Student: Two sequences to start from. The target is an acyl-CoA-binding protein from Dothideomycetes, possibly one domain of a longer protein: MTTSFQKAATDVKNLNSQPSNDELLELYGLYKIANGENIENADKPGMFDLKGKAKYNQWQKFVSEGVTKADAEKKYVELVGSLKQKYGFKG
The binder is a nanobody, numbered sequentially along the chain as shown: QVQLVESGGGLVQAGGSLRLSCAASRRSLILYTMAWFRQAPGKEREFVAKISGILSSTTYGDSVKGRFTISRDNAEYLVYLQMDSLKPEDTAVYYCAADDLYSDGTGPEDFEYWGQGTQVTVSS
Which part of the target is the binder meant to sit on?

Tutor: A mostly helical surface. Target residues V12, K13 and N14 lead into a loop, L15 to P19. Nearby helices supply N21, L24, L25, L27, Y28, Y31 and K32, then K51, G52, A54, K55 and Y76. So there are greasy patches ringed by lysines, which are positively charged. Both the structures and the effects of mutations here are computed from interface scores; none of it comes from experiment.

Student: The first design carries S52D and S56N, both in CDR2. What happens?

Tutor: The pair is predicted to stabilize the complex, and it becomes the parent sequence. The starting nanobody has no reliably modelled placement, so there are no old contacts to compare. In the new model, D52 forms a salt bridge with target K55, and the backbone of N56 hydrogen-bonds to target K51. An acidic side chain plausibly suits this lysine-rich edge, though the two mutations are not separated.

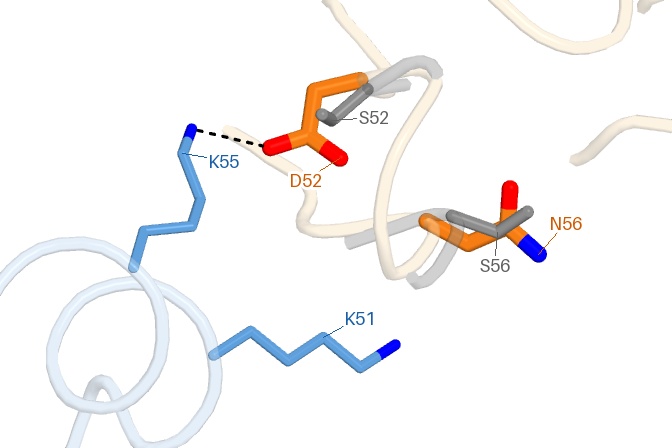
S52D and S56N near target K51 and K55, with old side chains gray, new ones orange and target residues blue. In every panel, a dashed line is a polar contact in that particular model; the text counts only contacts that most of the models share.

Student: Next, Y32S in CDR1 and Y102F in CDR3. Does losing two tyrosine hydroxyls matter?

Tutor: This design scores below the parent sequence. In the parent, Y32 lies against target K13, while Y102 packs among L27, Y28, Y31 and Y76, hydrogen-bonds to Y76, and uses its backbone to bond K32. With both mutations, the model loses a dependable placement. Phenylalanine is still aromatic but cannot make the side-chain hydrogen bond, which may contribute; serine also gives up most of the bulk at 32.

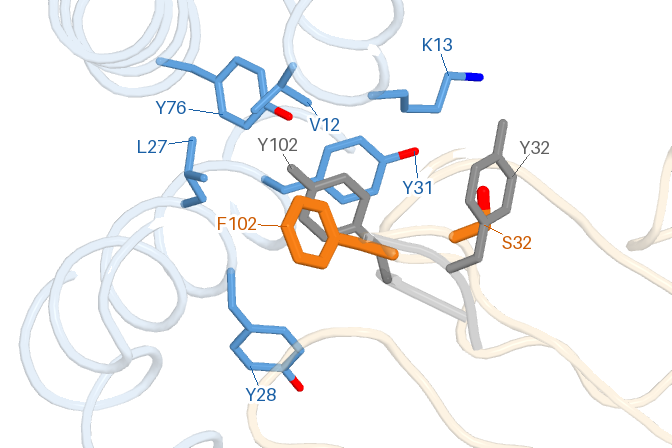
Y32S and Y102F, with target K13, L27, Y28, Y31 and Y76.

Student: Then R27I in CDR1 with D104K in CDR3, which swaps an acid for a base.

Tutor: Predicted affinity decreases. R27 makes only a slight contact with target K90 in the parent, but D104 is busy: it hydrogen-bonds to target Y28 and forms salt bridges with K32 and K55. No trustworthy arrangement remains afterwards. A lysine at 104 would face two target lysines, so charge repulsion is a likely part of the problem.

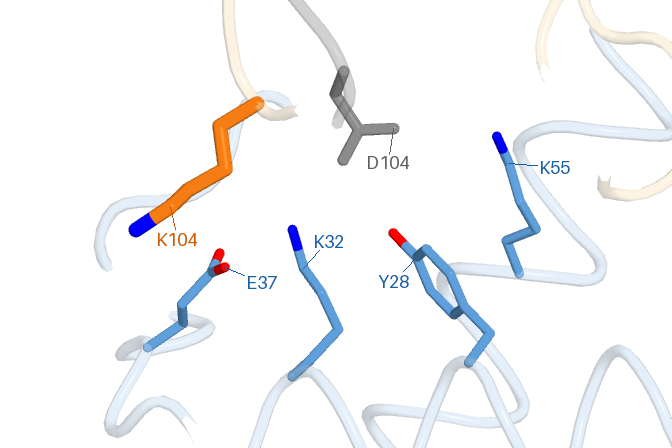
D104K, with target Y28, K32 and K55.

Student: What about L31D in CDR1, I54W in CDR2 and D104F in CDR3, all together?

Tutor: The triple is predicted to destabilize the complex strongly. Parent L31 packs on target V12 and L24, I54 covers L24, L25, Y28 and K55, and D104 holds the contacts just described. The model finds no secure placement for the new version. Putting a charge at greasy 31 and removing one at 104 both look mismatched to their surroundings, but the share owed to each mutation is unknown.

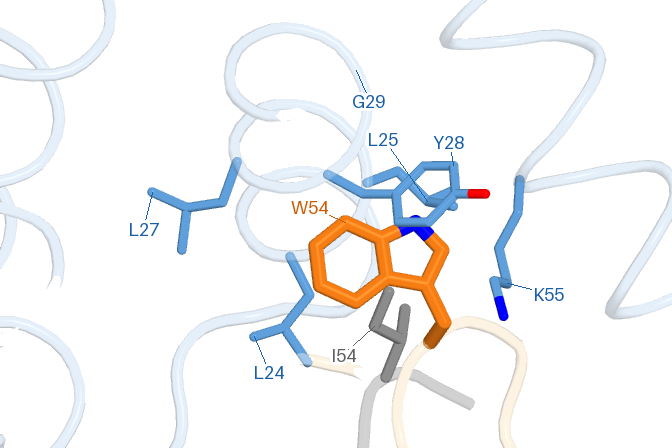
I54W laid onto the earlier design's pose, near target L24, L25, Y28 and K55.

Student: Now Y32M, N56W and Y102V. That's one mutation in each CDR.

Tutor: It scores below the parent sequence. At stake are the contact of Y32 with target K13, the backbone hydrogen bond from N56 to K51, and the whole Y102 cluster around L27, Y28, Y31, K32 and Y76. None can be read with confidence in the new model. Valine is smaller than tyrosine and has no polar group in its side chain, so it probably fills position 102 poorly.

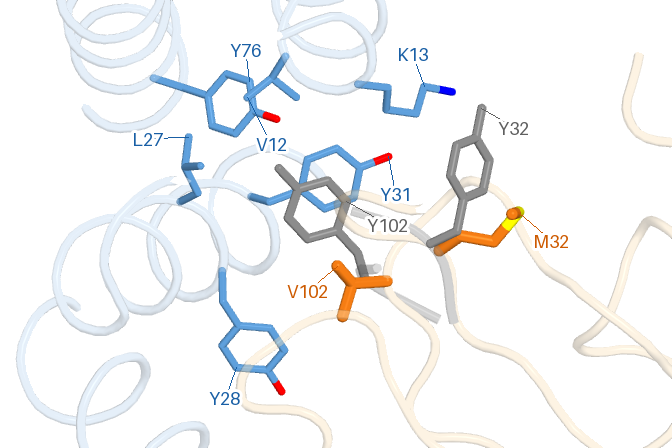
Y32M and Y102V, with target K13, L27, Y28, Y31 and Y76.

Student: R26G and Y32H in CDR1, plus D52T in CDR2?

Tutor: Predicted affinity goes down. The parent's R26 hydrogen-bonds to target N14, Y32 rests on K13, and D52 keeps its salt bridge with K55. The triple leaves the binding arrangement uncertain. Threonine has no charge to pair with K55, and glycine has no side chain to reach N14; either loss may count.

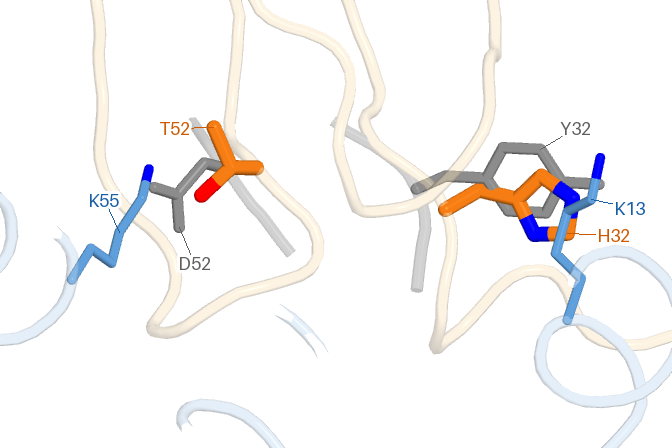
Y32H and D52T, with target K13 and K55.

Student: Two CDR3 mutations next: D99G and Y102H. What becomes of that tyrosine cluster?

Tutor: The pair is predicted to stabilize the complex by a large margin, and it becomes the new parent sequence. H102 gives up packing on target L27 and Y28 but keeps Y31, Y76 and both hydrogen bonds, to Y76 and, through its backbone, to K32. Elsewhere, binder L55 gains packing on target L25, L101 packs on K13, and E112 forms a salt bridge with K13, while I54 loses L25. Residue 99 has no steady target contact before or after. Histidine is aromatic and polar, which fits the contacts it keeps, but these contacts don't fully explain so large a gain.

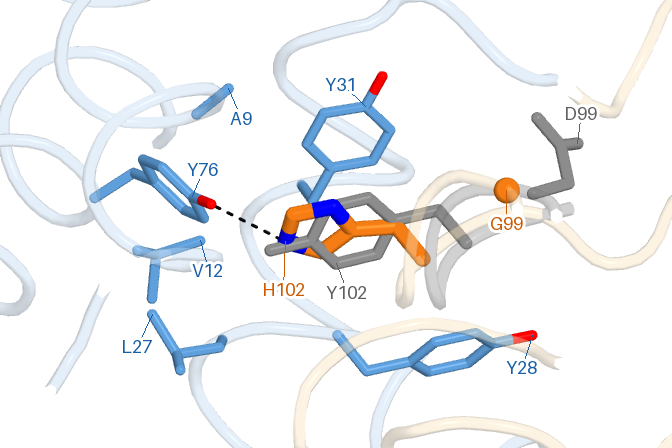
D99G and Y102H, with target L27, Y28, Y31 and Y76.

Student: I30F in CDR1, with G99D and H102F in CDR3?

Tutor: This one scores far below the parent sequence. F30 does well locally, keeping target S17 and Q18 and adding P19. F102 packs on L27, Y28 and Y31 but loses Y76 and both hydrogen bonds. Binder R27 also loses its hydrogen bond to target N14, and L31 loses L15 and P19. Phenylalanine's lack of a polar side-chain group is a plausible factor, with the return of D99 a possible second one.

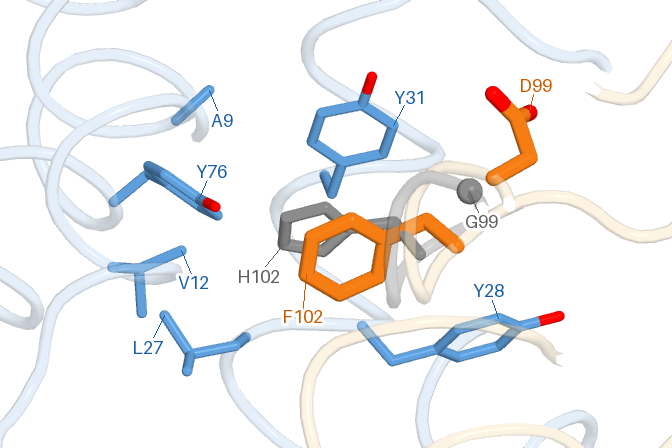
G99D and H102F, with target L27, Y28, Y31 and Y76.

Student: R27G in CDR1, then D52P and L55T in CDR2.

Tutor: A large predicted drop in affinity. Parent R27 hydrogen-bonds to target N14 and D52 pairs with K55. L55 packs on N21, L25 and K51 and also bonds K51 through its backbone. The mutated version has no convincing pose. All three replacements are smaller or less able to interact, so lost contact is the likely theme, without a single culprit.

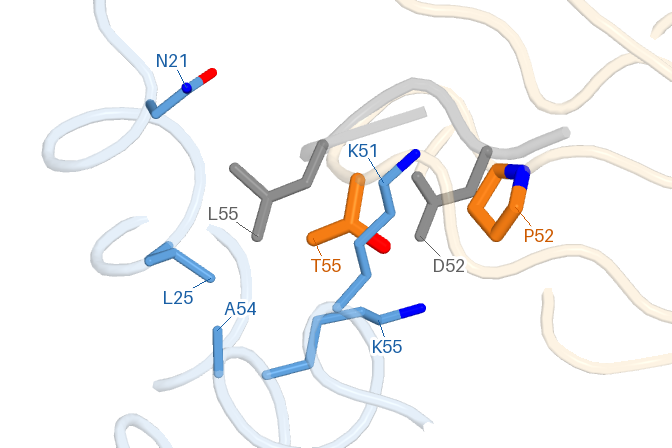
D52P and L55T, with target N21, L25, K51 and K55.

Student: I30F comes back, this time with D52S and L55I. Does undoing the aspartate cost anything?

Tutor: The design scores above its parent and takes over as the parent sequence. S52 swaps the salt bridge with target K55 for a hydrogen bond to the same lysine. I55 keeps the old contacts of L55 and adds packing on L24 and K55. F30 stays on S17 and Q18. Binder S57 gains a hydrogen bond to K55 and L101 gains V12, while N56 loses its backbone bond to K51 and E112 its salt bridge with K13. The wider greasy contact at 55 may outweigh the lost charge pairs.

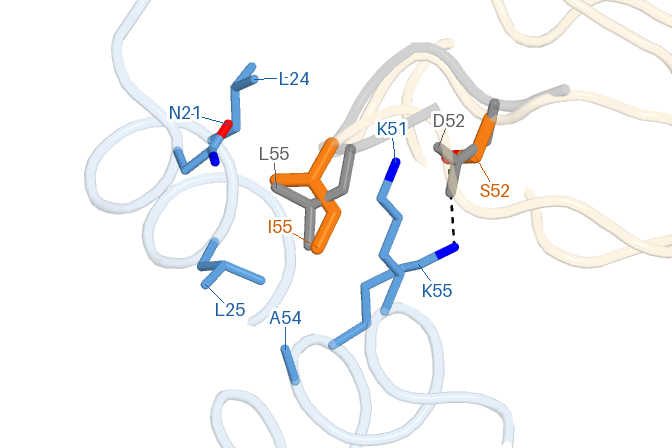
D52S and L55I, with target N21, L24, L25, K51 and K55.

Student: S52N in CDR2 and D100L in CDR3?

Tutor: Together they are predicted to destabilize the complex severely. S52 gives up its hydrogen bond to target K55 and D100 its salt bridge with K13, and no firm placement replaces them. Leucine cannot pair with a lysine's charge, which probably hurts at 100. Asparagine could still hydrogen-bond in principle, so its part is unclear.

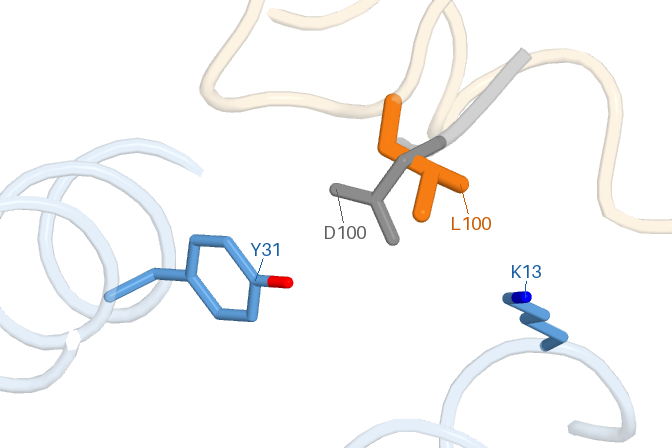
D100L, with target K13 and Y31.

Student: R27H, S57K and L101V: one in each CDR. There's an acidic residue, D49, on the target near K51, isn't there?

Tutor: Yes, and K57 does find it, forming a salt bridge with D49 and packing on D49, K51 and G52. Even so, the design scores far below the parent sequence. S57's hydrogen bond to target K55 is gone, H27 only grazes N14 where R27 hydrogen-bonds, and V101 keeps K13 but loses V12. One new charge pair apparently does not repay those losses.

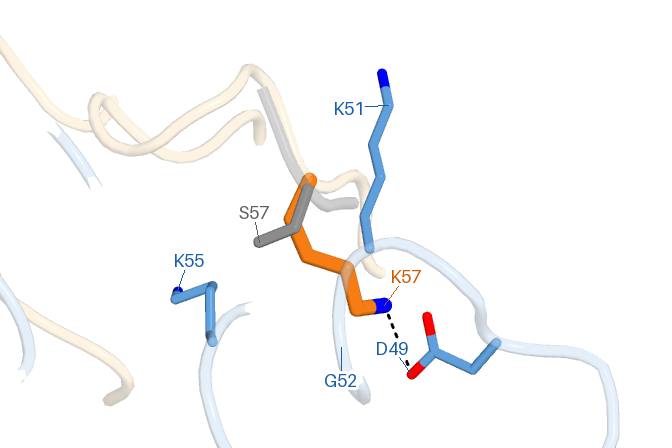
S57K, with target D49, K51, G52 and K55.

Student: L31V in CDR1, with D100N and L101F in CDR3.

Tutor: Predicted affinity decreases sharply. V31 keeps target K13 but drops L15 and P19, and N100 loses the salt bridge with K13, only brushing Y31. F101 trades K13 for L27 while holding V12. There are gains, F30 on P19 and I54 on L25, but S52 loses its bond to K55 and I55 its packing on L24. Asparagine's missing charge is a reasonable partial explanation.

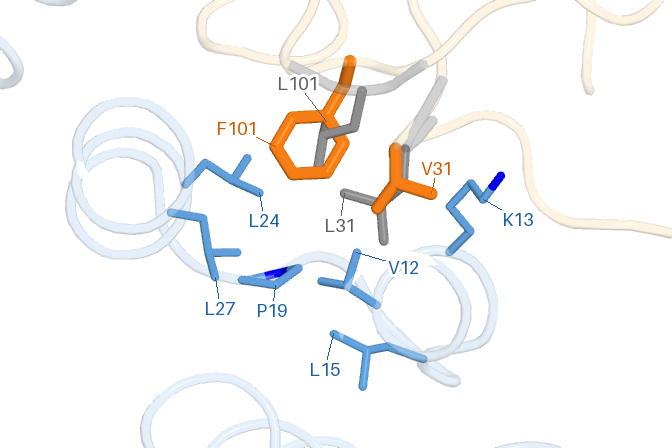
L31V and L101F, with target V12, K13, L15, P19 and L27.

Student: I55L in CDR2, G99D and H102Y in CDR3. These are all residues seen earlier.

Tutor: Bringing them back is predicted to destabilize the complex by a wide margin. Y102 actually regains target L27 and Y28 and keeps everything H102 has. L55, however, holds only N21 and K51, losing L24, L25 and K55. R27's bond to N14, L31's packing on P19 and S52's bond to K55 also vanish. More contact at 102 is evidently not enough; the reduced greasy cover at 55 may matter more.

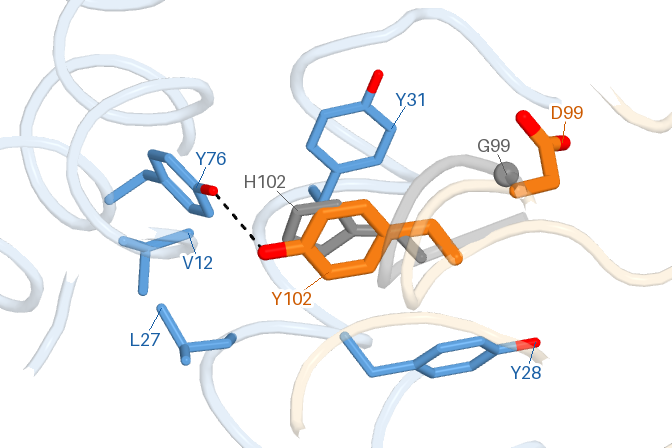
G99D and H102Y, with target L27, Y28, Y31 and Y76.

Student: I55W and H102R?

Tutor: Far below the parent sequence. I55 covers target N21, L24, L25, K51 and K55, and H102 sits on Y31 and Y76 with its two hydrogen bonds. With both replaced, the model cannot commit to a pose. Arginine brings a positive charge close to target K32, a plausible source of trouble, and tryptophan may be too bulky at 55.

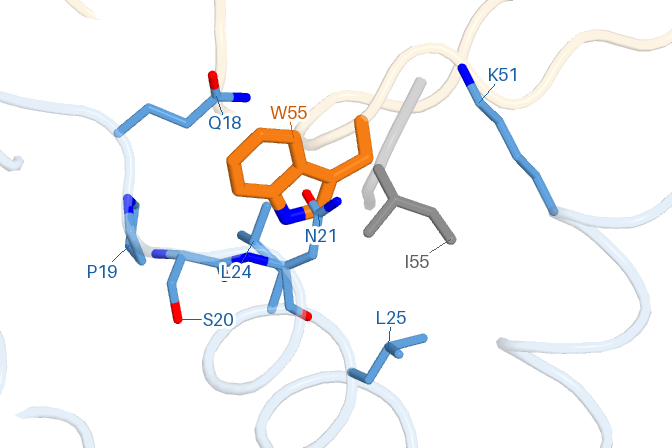
I55W laid onto the earlier design's pose, near target N21, L24, L25 and K51.

Student: Two tyrosines, then: F30Y in CDR1 and I55Y in CDR2.

Tutor: The pair scores far below the parent sequence, although Y30 keeps S17 and Q18 and its side chain gains a hydrogen bond to the backbone of target N16. Y55 holds N21, L25 and K51 and touches A54, but loses L24, K55 and the backbone bond to K51. L31 also loses P19, and L101 loses V12 and K13. The larger, more polar side chain at 55 probably fits this greasy patch less well.

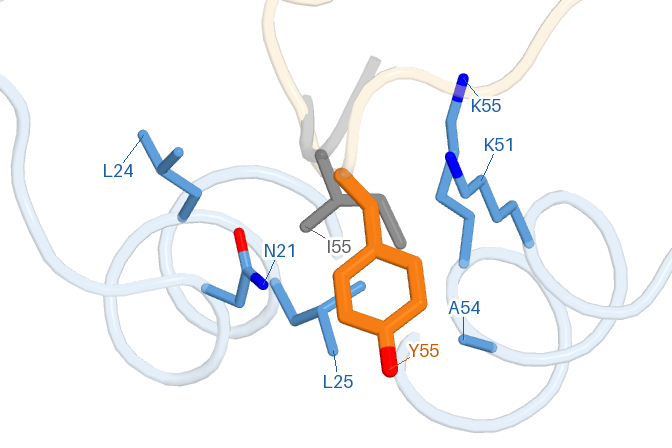
I55Y, with target N21, L24, L25, K51, A54 and K55.

Student: G53D and I55P in CDR2, with D104G in CDR3.

Tutor: A large loss of predicted affinity, and the whole binder shifts on the target. P55 merely skims K51, and G104 has no steady contact where D104 engages Y28, K32 and K55. L31 loses L15 and P19, and Y32 loses K13. D53 makes only a slight contact with L24, much as G53 does with Q18 and L24. Glycine's lack of any charged side chain at 104 is a likely contributor.

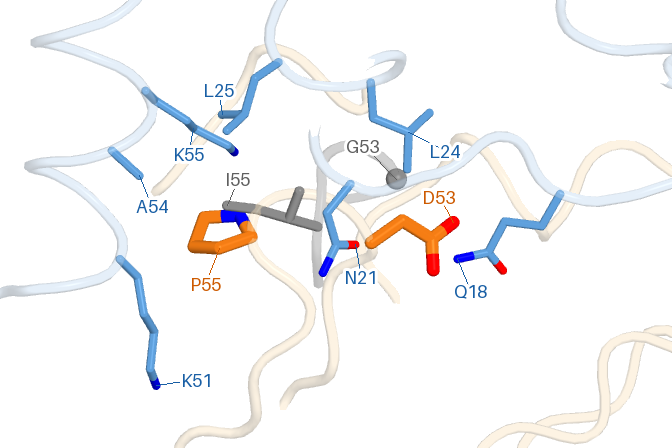
G53D and I55P, with target L24, L25, K51 and K55.

Student: And G53I, I55F and H102R?

Tutor: Strongly destabilizing, by prediction, with no dependable pose. The parent's broad I55 contact and the H102 hydrogen bonds can no longer be seen, while G53 has little to lose. As before, arginine's charge near target K32 is a fair suspicion, but the mutations are not separated.

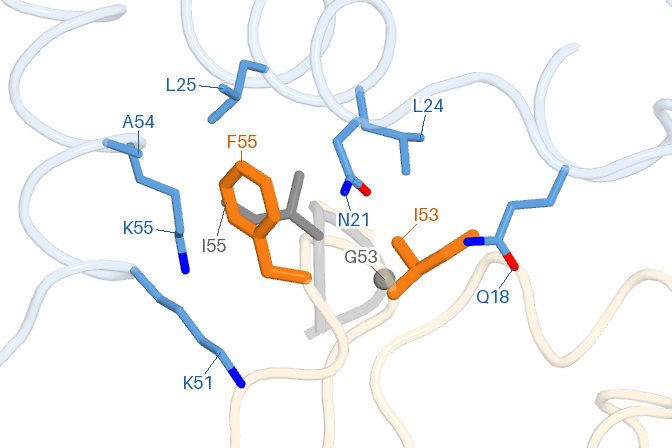
G53I and I55F, with target Q18, N21, L24, L25, K51 and K55.

Student: Which sequence stands as the best, then?

Tutor: The parent sequence that combines I30F, L55I, S56N, D99G and Y102H, with position 52 back to its original serine. It scores far above the starting nanobody, and its modelled interface is confident: QVQLVESGGGLVQAGGSLRLSCAASRRSLFLYTMAWFRQAPGKEREFVAKISGIINSTTYGDSVKGRFTISRDNAEYLVYLQMDSLKPEDTAVYYCAAGDLHSDGTGPEDFEYWGQGTQVTVSS

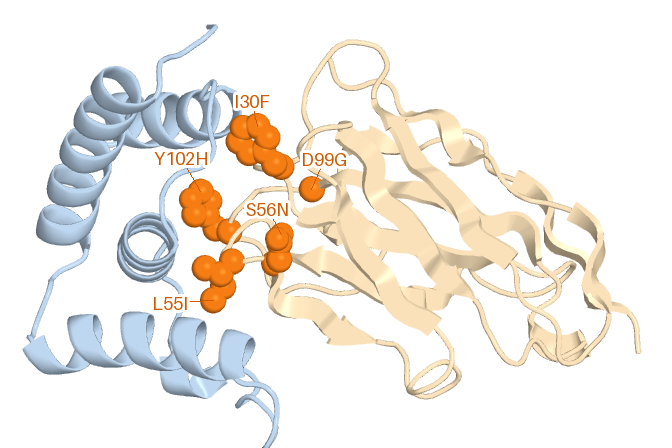
The whole final complex, target pale blue and binder pale orange, with side chains that differ from the start as orange spheres.

Student: What does this target want from a binder?

Tutor: The predictions favor acids facing the lysines. D104 serves Y28, K32 and K55, and lysine, phenylalanine and glycine there all appear in losing designs. D100 pairs with K13, and neither leucine nor asparagine holds that bond. Position 52 is more flexible: aspartate and serine both reach K55 in improved designs, whereas threonine, proline and asparagine occur only in losing ones.

CDR2 needs a compact greasy residue at 55, over L24 and L25. Isoleucine is the best seen; leucine works in an earlier parent, while threonine, proline and the large aromatics all sit in losing designs. I54 adds to that cover. In CDR1, L31 offers grease to L15 and P19, R27 a hydrogen bond to N14, and residue 30 a greasy surface for S17 and Q18.

At 102, histidine is favored, being aromatic and able to hydrogen-bond at Y76. Tyrosine makes those contacts too, yet the design that restores it, along with two other changes, loses badly. Avoid positive charge at 102 and 104, and don't count on one new contact, such as K57 with D49, to make up for several lost ones. Every design changes at least two residues, so these are leanings about positions, not proven effects of single mutations.